Target, a four-helix bundle copper-binding protein from Cyclobacteriaceae: MKRNELIIKLQECANACFHCADACLHEKDVSHMATCIQTDQVCGSVCLTTSKVLSGTFKEVDDLIKYCAKICGICAEECGKHAHDHCQACAKSCQSCKEACHAYLNN

Starting design, a 66-residue minibinder: DLEDIERIQRAIRGSVEMAEEDIDEANLSPEIREMLKAEIRAQAQKQLDYLDELAEEVAEEEAAAQ

The two are predicted to dock like this:
């Protein structure tokens, strides 16, 4: 996984997470979506920050990418519990991002 | 309803605190920790502001129904 390819994956995942959190807030069952909203906010924020760090001049990024992969896994699991299309899309994006993080770290 | 909205707002604030503690325990540089925390706070504030607006709308609807 090249650095530029990981940046794109992180940005896509951040967008999916923020969209899912916003969509959850507009659901009629919003009170049942609290954990998903919280998880989406954290994961989206972590992915966005990681993409900014990778786009900059930071040299020591591996520990952040490991942390990001962990958070993406948690988000994929939480969002995957919900039947809403935006939750399922977010879960898929988070799983793909976690895999991209690990692929980057392995090379 | 208003009670559900307040419950979600408390949950969001609690998750920010938990995420900040988790970040402090991670093996990350202080600069990266602060970048993560700042982004988490900014995104949480957007959601809290939206919920404040929603609560105002619900309160207005309840008042209009009387």
């Amino acid at each position: 996984m090249k650095r530029n390819e990981l940046i794109i994956k992180l940005q896509e995942c951040a967008n999916a997470c923020f969209h899912c959190a916003d969509a959850c807030l507009h659901e009629k069952d919003v009170s049942h979506m609290a954990t998903c909203i919280q998880t989406d906010q954290v994961c989206g924020s972590v992915c966005l920050t990681t993409s900014k760090v990778l786009s900059g001049t930071f040299k020591e990024v591996d520990d952040l990418i490991k942390y990001c992969a962990k958070i993406c896994g948690i988000c994929a699991e939480e969002c995957g519990k919900h039947a809403h299309d935006h939750c399922q899309a977010c879960a898929k994006s988070c799983q793909s991002c976690k895999e991209a993080c690990h692929a980057y770290l392995n090379n | 309803d208003l009670e559900d909205i307040e419950r979600i707002q408390r949950a969001i604030r609690g998750s920010v605190e938990m995420a900040e503690e988790d970040i402090d325990e991670a093996n990350l540089s202080p600069e990266i920790r602060e970048m993560l925390k700042a982004e988490i706070r900014a995104q949480a504030q957007k959601q809290l502001d939206y919920l404040d607006e929603l609560a105002e709308e619900v309160a207005e609807e309840e008042a209009a129904a009387q």

The site was a largely helical face of the target, running from L25, H26 and V30 at one end, past Q38, Q41, S45 and K52, to V53, F58, L64 and Y67 at the other. The binder covered it with two helices joined by a short loop. All structures and effects described here came from computer prediction, and none was measured in an experiment. Each variant was made from, and compared with, the best design so far, called the reference.

I32→Y, in the binder's second helix, was predicted to be harmless but brought no gain, and was not kept. Isoleucine had rested against the target's hydrophobic V53, F58 and L64. Tyrosine held those contacts and added a hydrogen bond to the backbone of target K59, while binder D4 and D22 lost their packing against target S31 and Y67, respectively. The patch apparently had room for a ring.

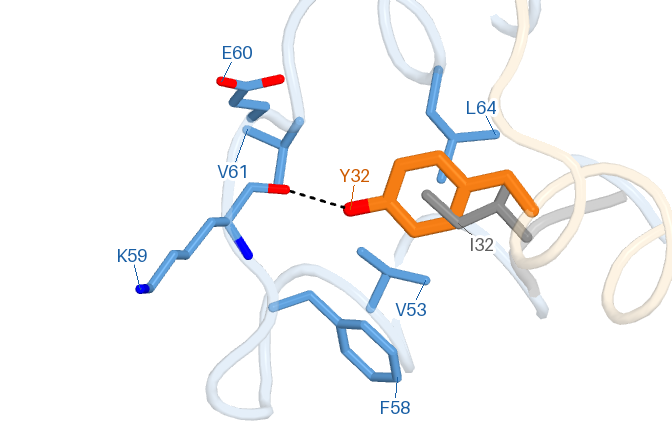
I32→Y beside target V53, F58, K59 and L64, with the old side chain in gray, the new one in orange and target residues in blue. Dashes in these pictures mark polar contacts in a single prediction; only those that persist from model to model count as bonds in the text.

I23→T in the first helix and L28→Q in the loop were together predicted to weaken binding. Isoleucine had leaned on target Y67, and leucine on target D63 and L64, whereas their polar replacements only grazed Y67 and D63. Binder D22 lost its hydrogen bond to Y67 and its salt bridge with target K70, and binder N27 traded a hydrogen bond to D63 for one to the L64 backbone. Reduced hydrophobic packing may have loosened this corner, though neither change was isolated.

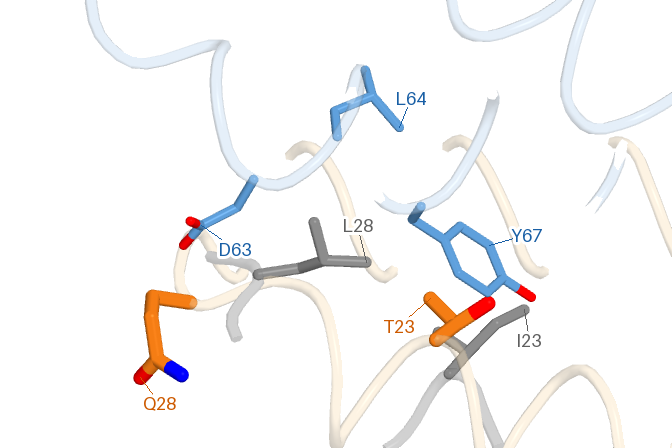
I23→T and L28→Q with target D63, L64 and Y67.

I8→V in the first helix and L54→Q in the second were together predicted to strengthen binding. The smaller valine kept isoleucine's contact with target V30 and also met S31, while position 54 had no lasting target contact before or after. Binder D4 came close to the like-charged target D29. Valine may have fitted more snugly, or glutamine may have suited a position outside the interface, but the credit could not be divided. Both changes entered the reference.

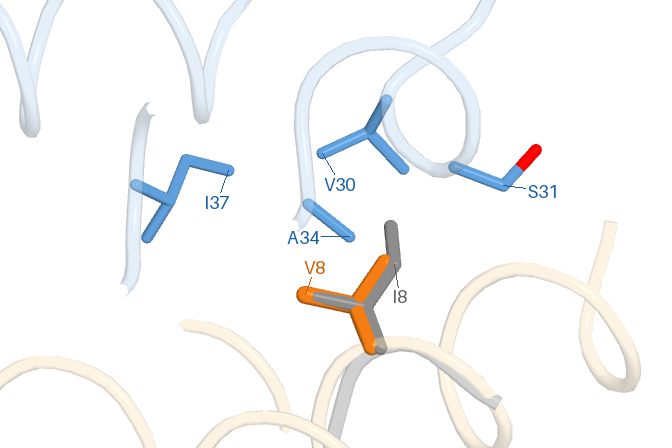
I8→V with target V30, S31, A34 and I37.

With E39→D, in the second helix, predicted binding was weaker. Glutamate had lain along target S45 and L48 and formed a salt bridge with K52. Aspartate kept the bridge and made a hydrogen bond to target T49, but lost the packing. Because it is one methylene shorter with the same charge, the result suggested that length mattered here.

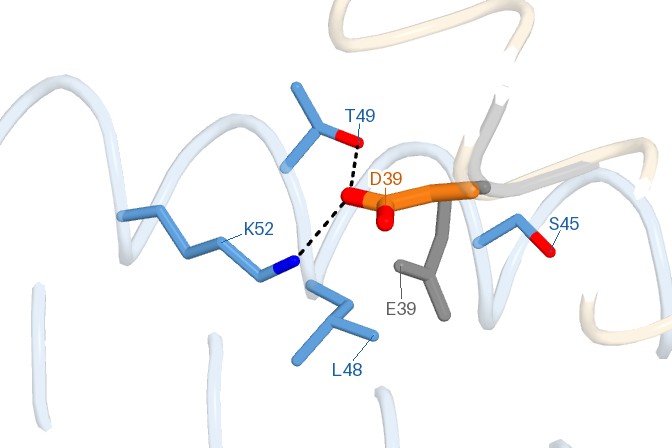
E39→D with target S45, L48, T49 and K52.

The pair D22→E and L36→Y, one in each helix, was predicted to be very harmful. The longer acid at binder position 22 only brushed target Y67 and I71, giving up aspartate's hydrogen bond and packing with Y67 and its salt bridge with K70. Binder A26 also came off Y67. Tyrosine at 36 retained leucine's contacts with target V46, T49, L64 and Y67 and added a hydrogen bond to T50. The lost polar contacts, crowding by the ring, or both could have been responsible.

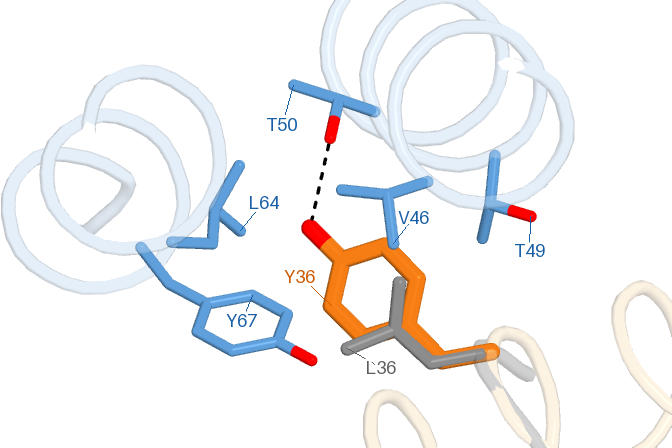
L36→Y with target V46, T49, T50, L64 and Y67.

A11→F, in the first helix, was predicted to be helpful. Alanine had reached only target Q38, but the phenyl ring spread across A34, T35 and Q38. Small side chains such as those of A34 and T35 can leave a shallow surface for a ring to cover, and burying it probably outweighed the contact lost between binder A19 and target V42. F11 joined V8 and Q54 in the reference.

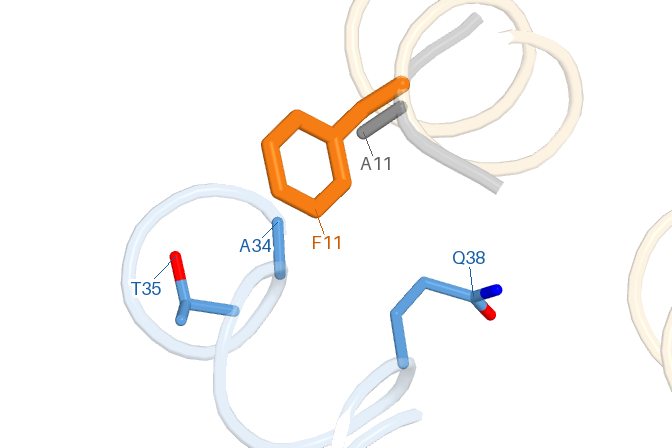
A11→F with target A34, T35 and Q38.

Q47→L, in the second helix, was predicted to weaken binding. Both side chains sat against target L25 and Q41, and binder A19 even regained its contact with target V42, so the contacts did not explain the result. An amide may simply have been a better neighbour for the polar Q41.

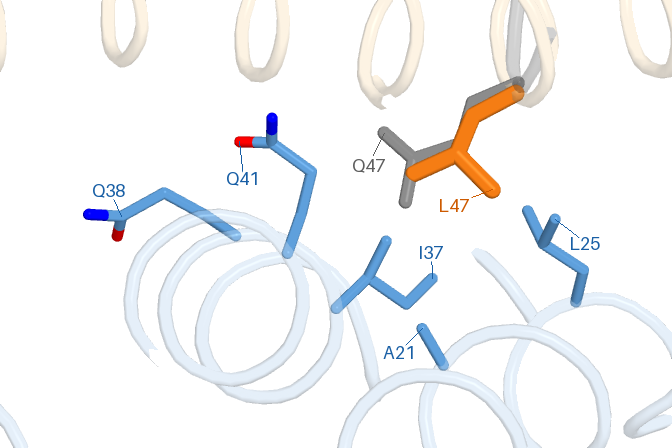
Q47→L with target A21, L25, I37, Q38 and Q41.

When E39→M and A44→L were combined in the second helix, predicted binding was much weaker. Methionine preserved the packing on target S45 and L48 but, being uncharged, could not form the salt bridge with K52. Leucine pressed against target Q41, which alanine had scarcely reached, and Q41 lost both its hydrogen bond to the backbone of binder I40 and its contact with binder Q43. The missing charge and the disturbance around Q41 were both plausible causes.

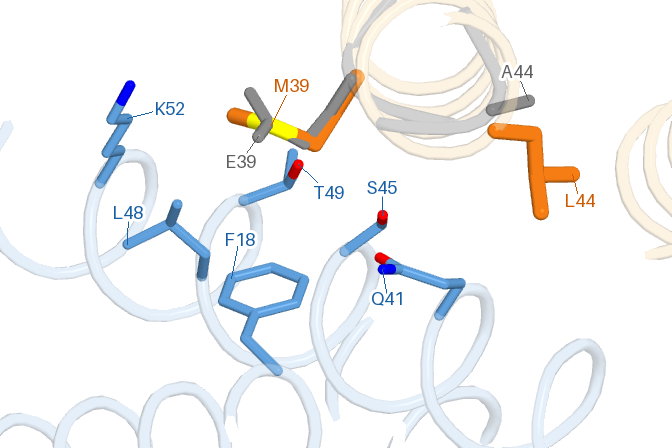
E39→M and A44→L with target Q41, S45, L48 and K52.

D4→G and E60→A, near opposite ends of the binder chain, were predicted to be harmful as a pair. Glycine removed an acid from beside target D29, but also gave up the contact with target S31. Binder position 60 made no consistent target contact in either form. Any relief of charge repulsion may have been outweighed by lost packing or by glycine's tendency to loosen a helix, although an effect of E60→A could not be excluded.

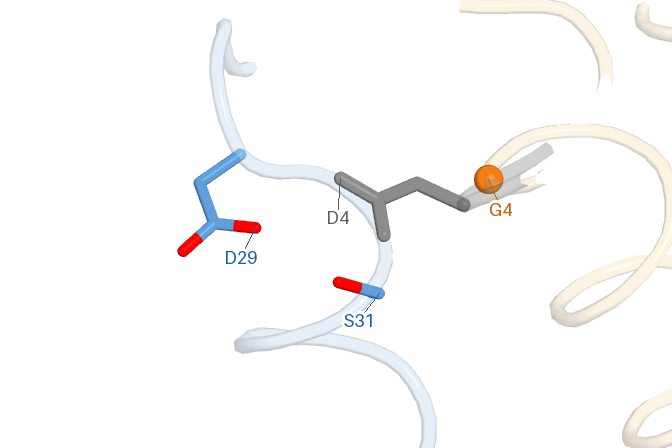
D4→G with target D29 and S31.

Y50→K, in the second helix, was predicted to weaken binding. The tyrosine ring had covered target L25 and H26. Lysine left both and formed a salt bridge with the target's D22. That charge pair, probably exposed to water, seemed a poor exchange for aromatic packing.

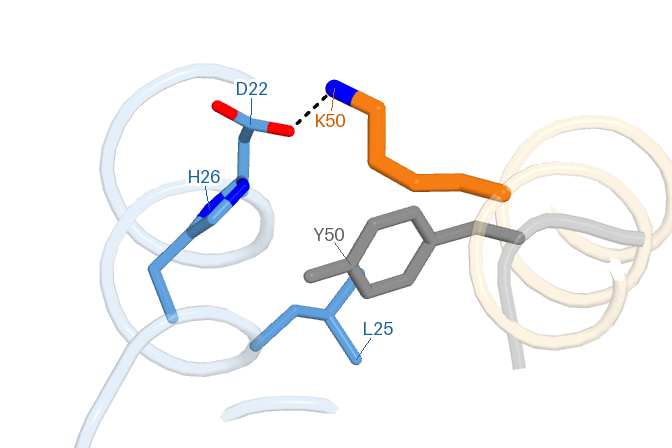
Y50→K with target D22, L25 and H26.

The loop change L28→F made predicted binding much weaker. Phenylalanine touched the same target residues as leucine, namely D63, L64 and Y67. However, binder D22 lost its hydrogen bond and packing with Y67, along with its salt bridge to target K70. The larger ring probably shifted this closely fitted corner, showing how a residue can keep its own partners while costing a neighbour its contacts.

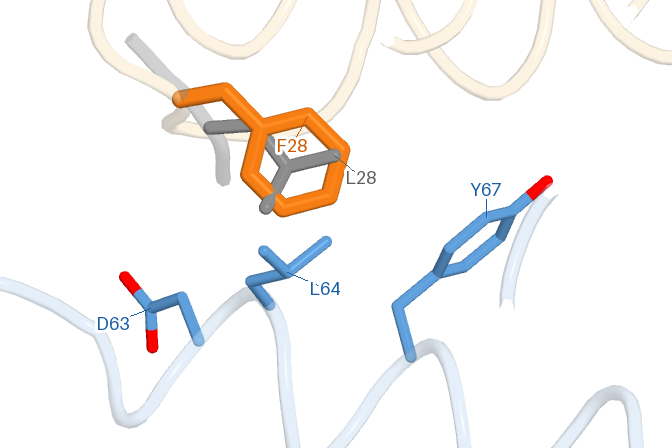
L28→F with target D63, L64 and Y67.

L51→M, in the second helix, was predicted to be harmful. Leucine had packed against target L25, which methionine hardly touched. Both are hydrophobic, so the branched shape of leucine probably filled this spot better than a flexible, unbranched chain.

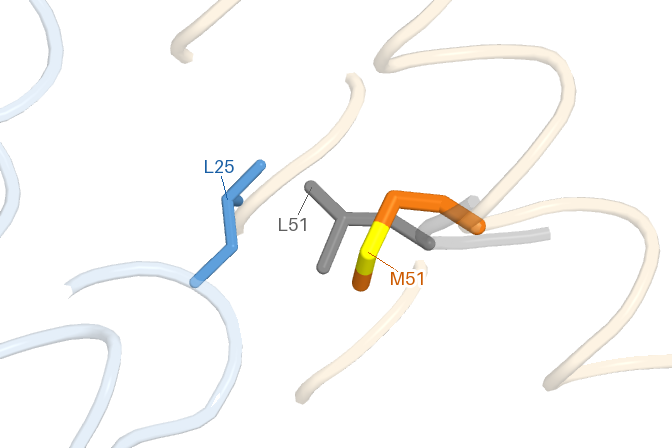
L51→M with target L25.

For I32→L, predicted binding was weaker. Leucine met target V53, F58 and L64 just as isoleucine had. Binder D22 stopped packing on target Y67, but that had also happened with the harmless I32→Y, so the contacts offered no clear explanation. Fine differences in shape may have counted for more than size.

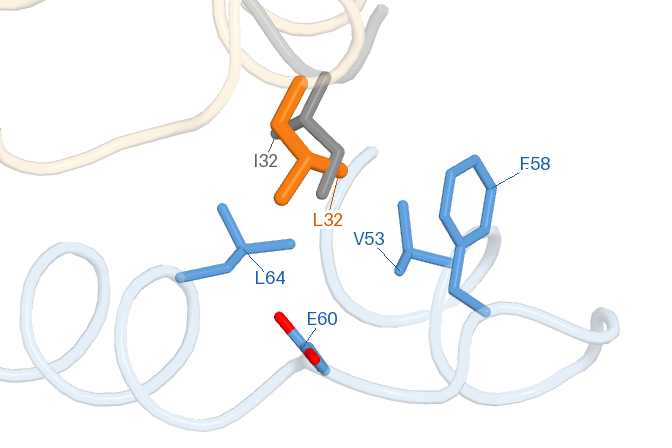
I32→L with target V53, F58, E60 and L64.

I23→V left predicted binding about the same and was not carried forward. Valine still rested on target Y67, although binder L28 lost contact with Y67 and binder L36 with target L64. Position 23 thus appeared to tolerate a smaller side chain that remained branched and hydrophobic.

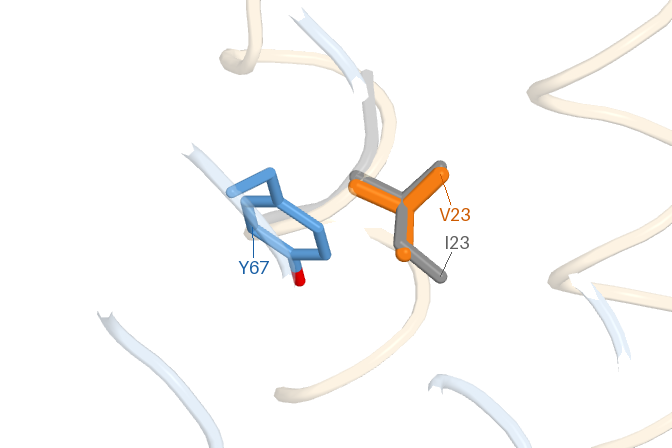
I23→V with target Y67.

Combining I23→V with Q47→L was predicted to weaken binding. Valine kept the contact with target Y67, leucine kept those with target L25 and Q41, and binder A19 again reached target V42. The single variants pointed to Q47→L as the likely cause, though the contacts still did not show why.

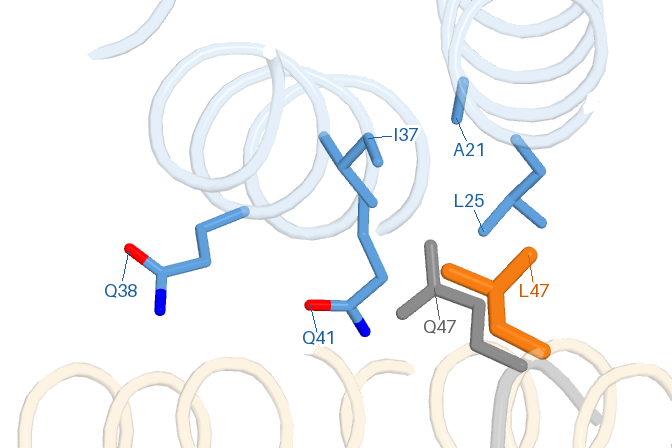
Q47→L among target A21, L25, I37, Q38 and Q41.

A44→G was predicted to be harmless, with no advantage, so the reference kept alanine. Both residues made only glancing contact with target Q41, and binder D22 lost its packing on target Y67 without evident cost. The alanine methyl group seemed to add little to the interface.

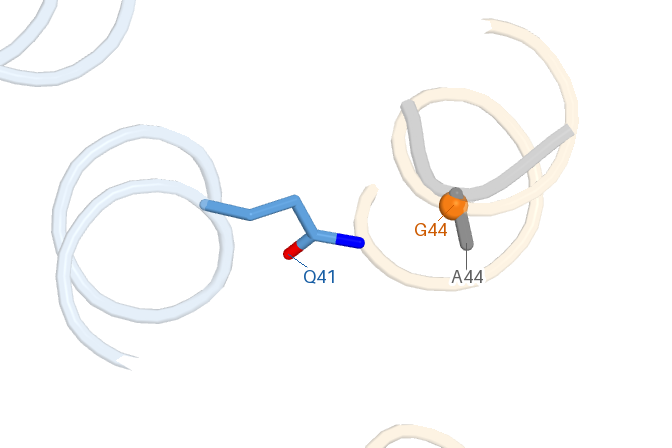
A44→G with target Q41.

I12→Y in the first helix, together with E39→N in the second, was predicted to weaken binding greatly. Isoleucine had touched target Q38, whereas tyrosine lay against I37 and Q41. Asparagine made a hydrogen bond to target T49 in place of glutamate's packing on S45 and L48 and salt bridge with K52. The backbone of binder I40 also lost its hydrogen bond to Q41, and binder Y50 left target H26. As with E39→M and A44→L, new bulk near Q41 coincided with a lost charge, and their effects could not be separated.

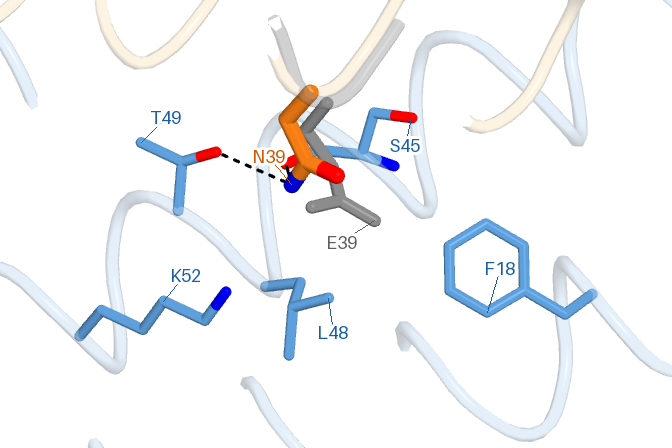
E39→N with target S45, L48, T49 and K52.

With E31→Q, early in the second helix, predicted binding was essentially unchanged, and the reference stayed as it was. Glutamine lay against target F58 as glutamate had. The two are similar in length, and this contact apparently did not depend on charge.

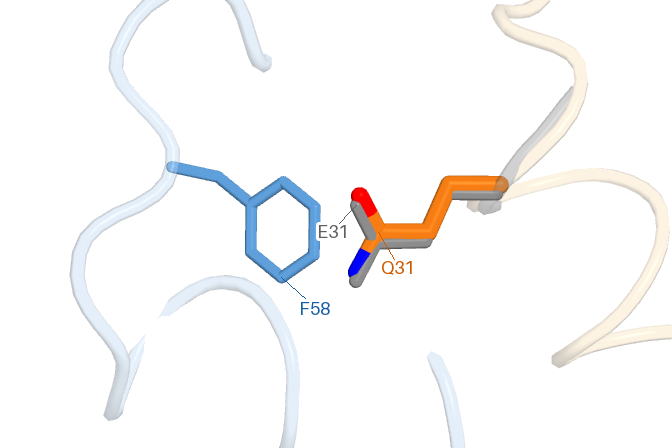
E31→Q with target F58.

E39→S was predicted to be harmful. Serine only skimmed target S45 and T49, losing glutamate's packing on S45 and L48 and the salt bridge with K52. Taken with the other replacements at binder position 39, this suggested a preference for both the reach and the charge of glutamate.

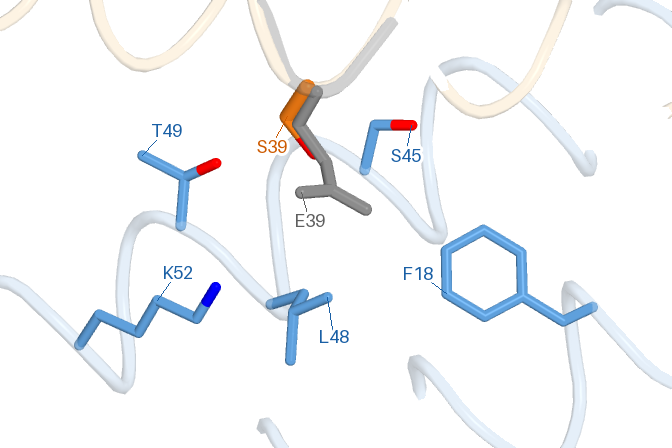
E39→S with target S45, L48, T49 and K52.

The best design overall carried I8→V, A11→F and L54→Q: DLEDIERVQRFIRGSVEMAEEDIDEANLSPEIREMLKAEIRAQAQKQLDYLDEQAEEVAEEEAAAQ

Its predicted binding was much stronger than that of the starting design, and its interface was modelled with confidence.

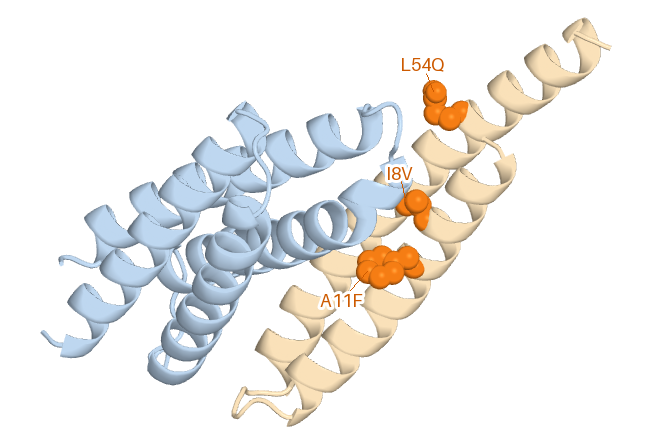
The whole final complex, with the target in pale blue, the binder in pale orange and the side chains that differ from the start as orange spheres.

Against this target, the predictions favored closely fitted hydrophobic side chains flanked by well-placed acids. On the binder's first helix, that meant an aromatic ring at 11 over target A34, T35 and Q38, and valine at 8 beside target V30 and S31, although V8 was only introduced together with Q54. Around the loop, they favored aspartate at 22 to engage target Y67 and K70, isoleucine or valine at 23, and leucine at 28. On the second helix, binder I32, M35 and L36 covered the patch around target T49, V53, F58 and L64, with tyrosine also tolerated at 32. Glutamate was preferred at 39 for target K52, glutamine at 47 beside target Q41, and tyrosine at 50 and leucine at 51 over target L25.

The predictions argued against a phenyl ring at binder position 28, a shorter or uncharged residue at 39, leucine at 47, and trading the ring at 50 for a charge. Even the conservative I32→L and L51→M were disfavored. Polar residues at 23 and 28, glycine at 4, and larger side chains at 12, 22, 36 and 44 also looked best avoided, but that evidence came only from paired changes.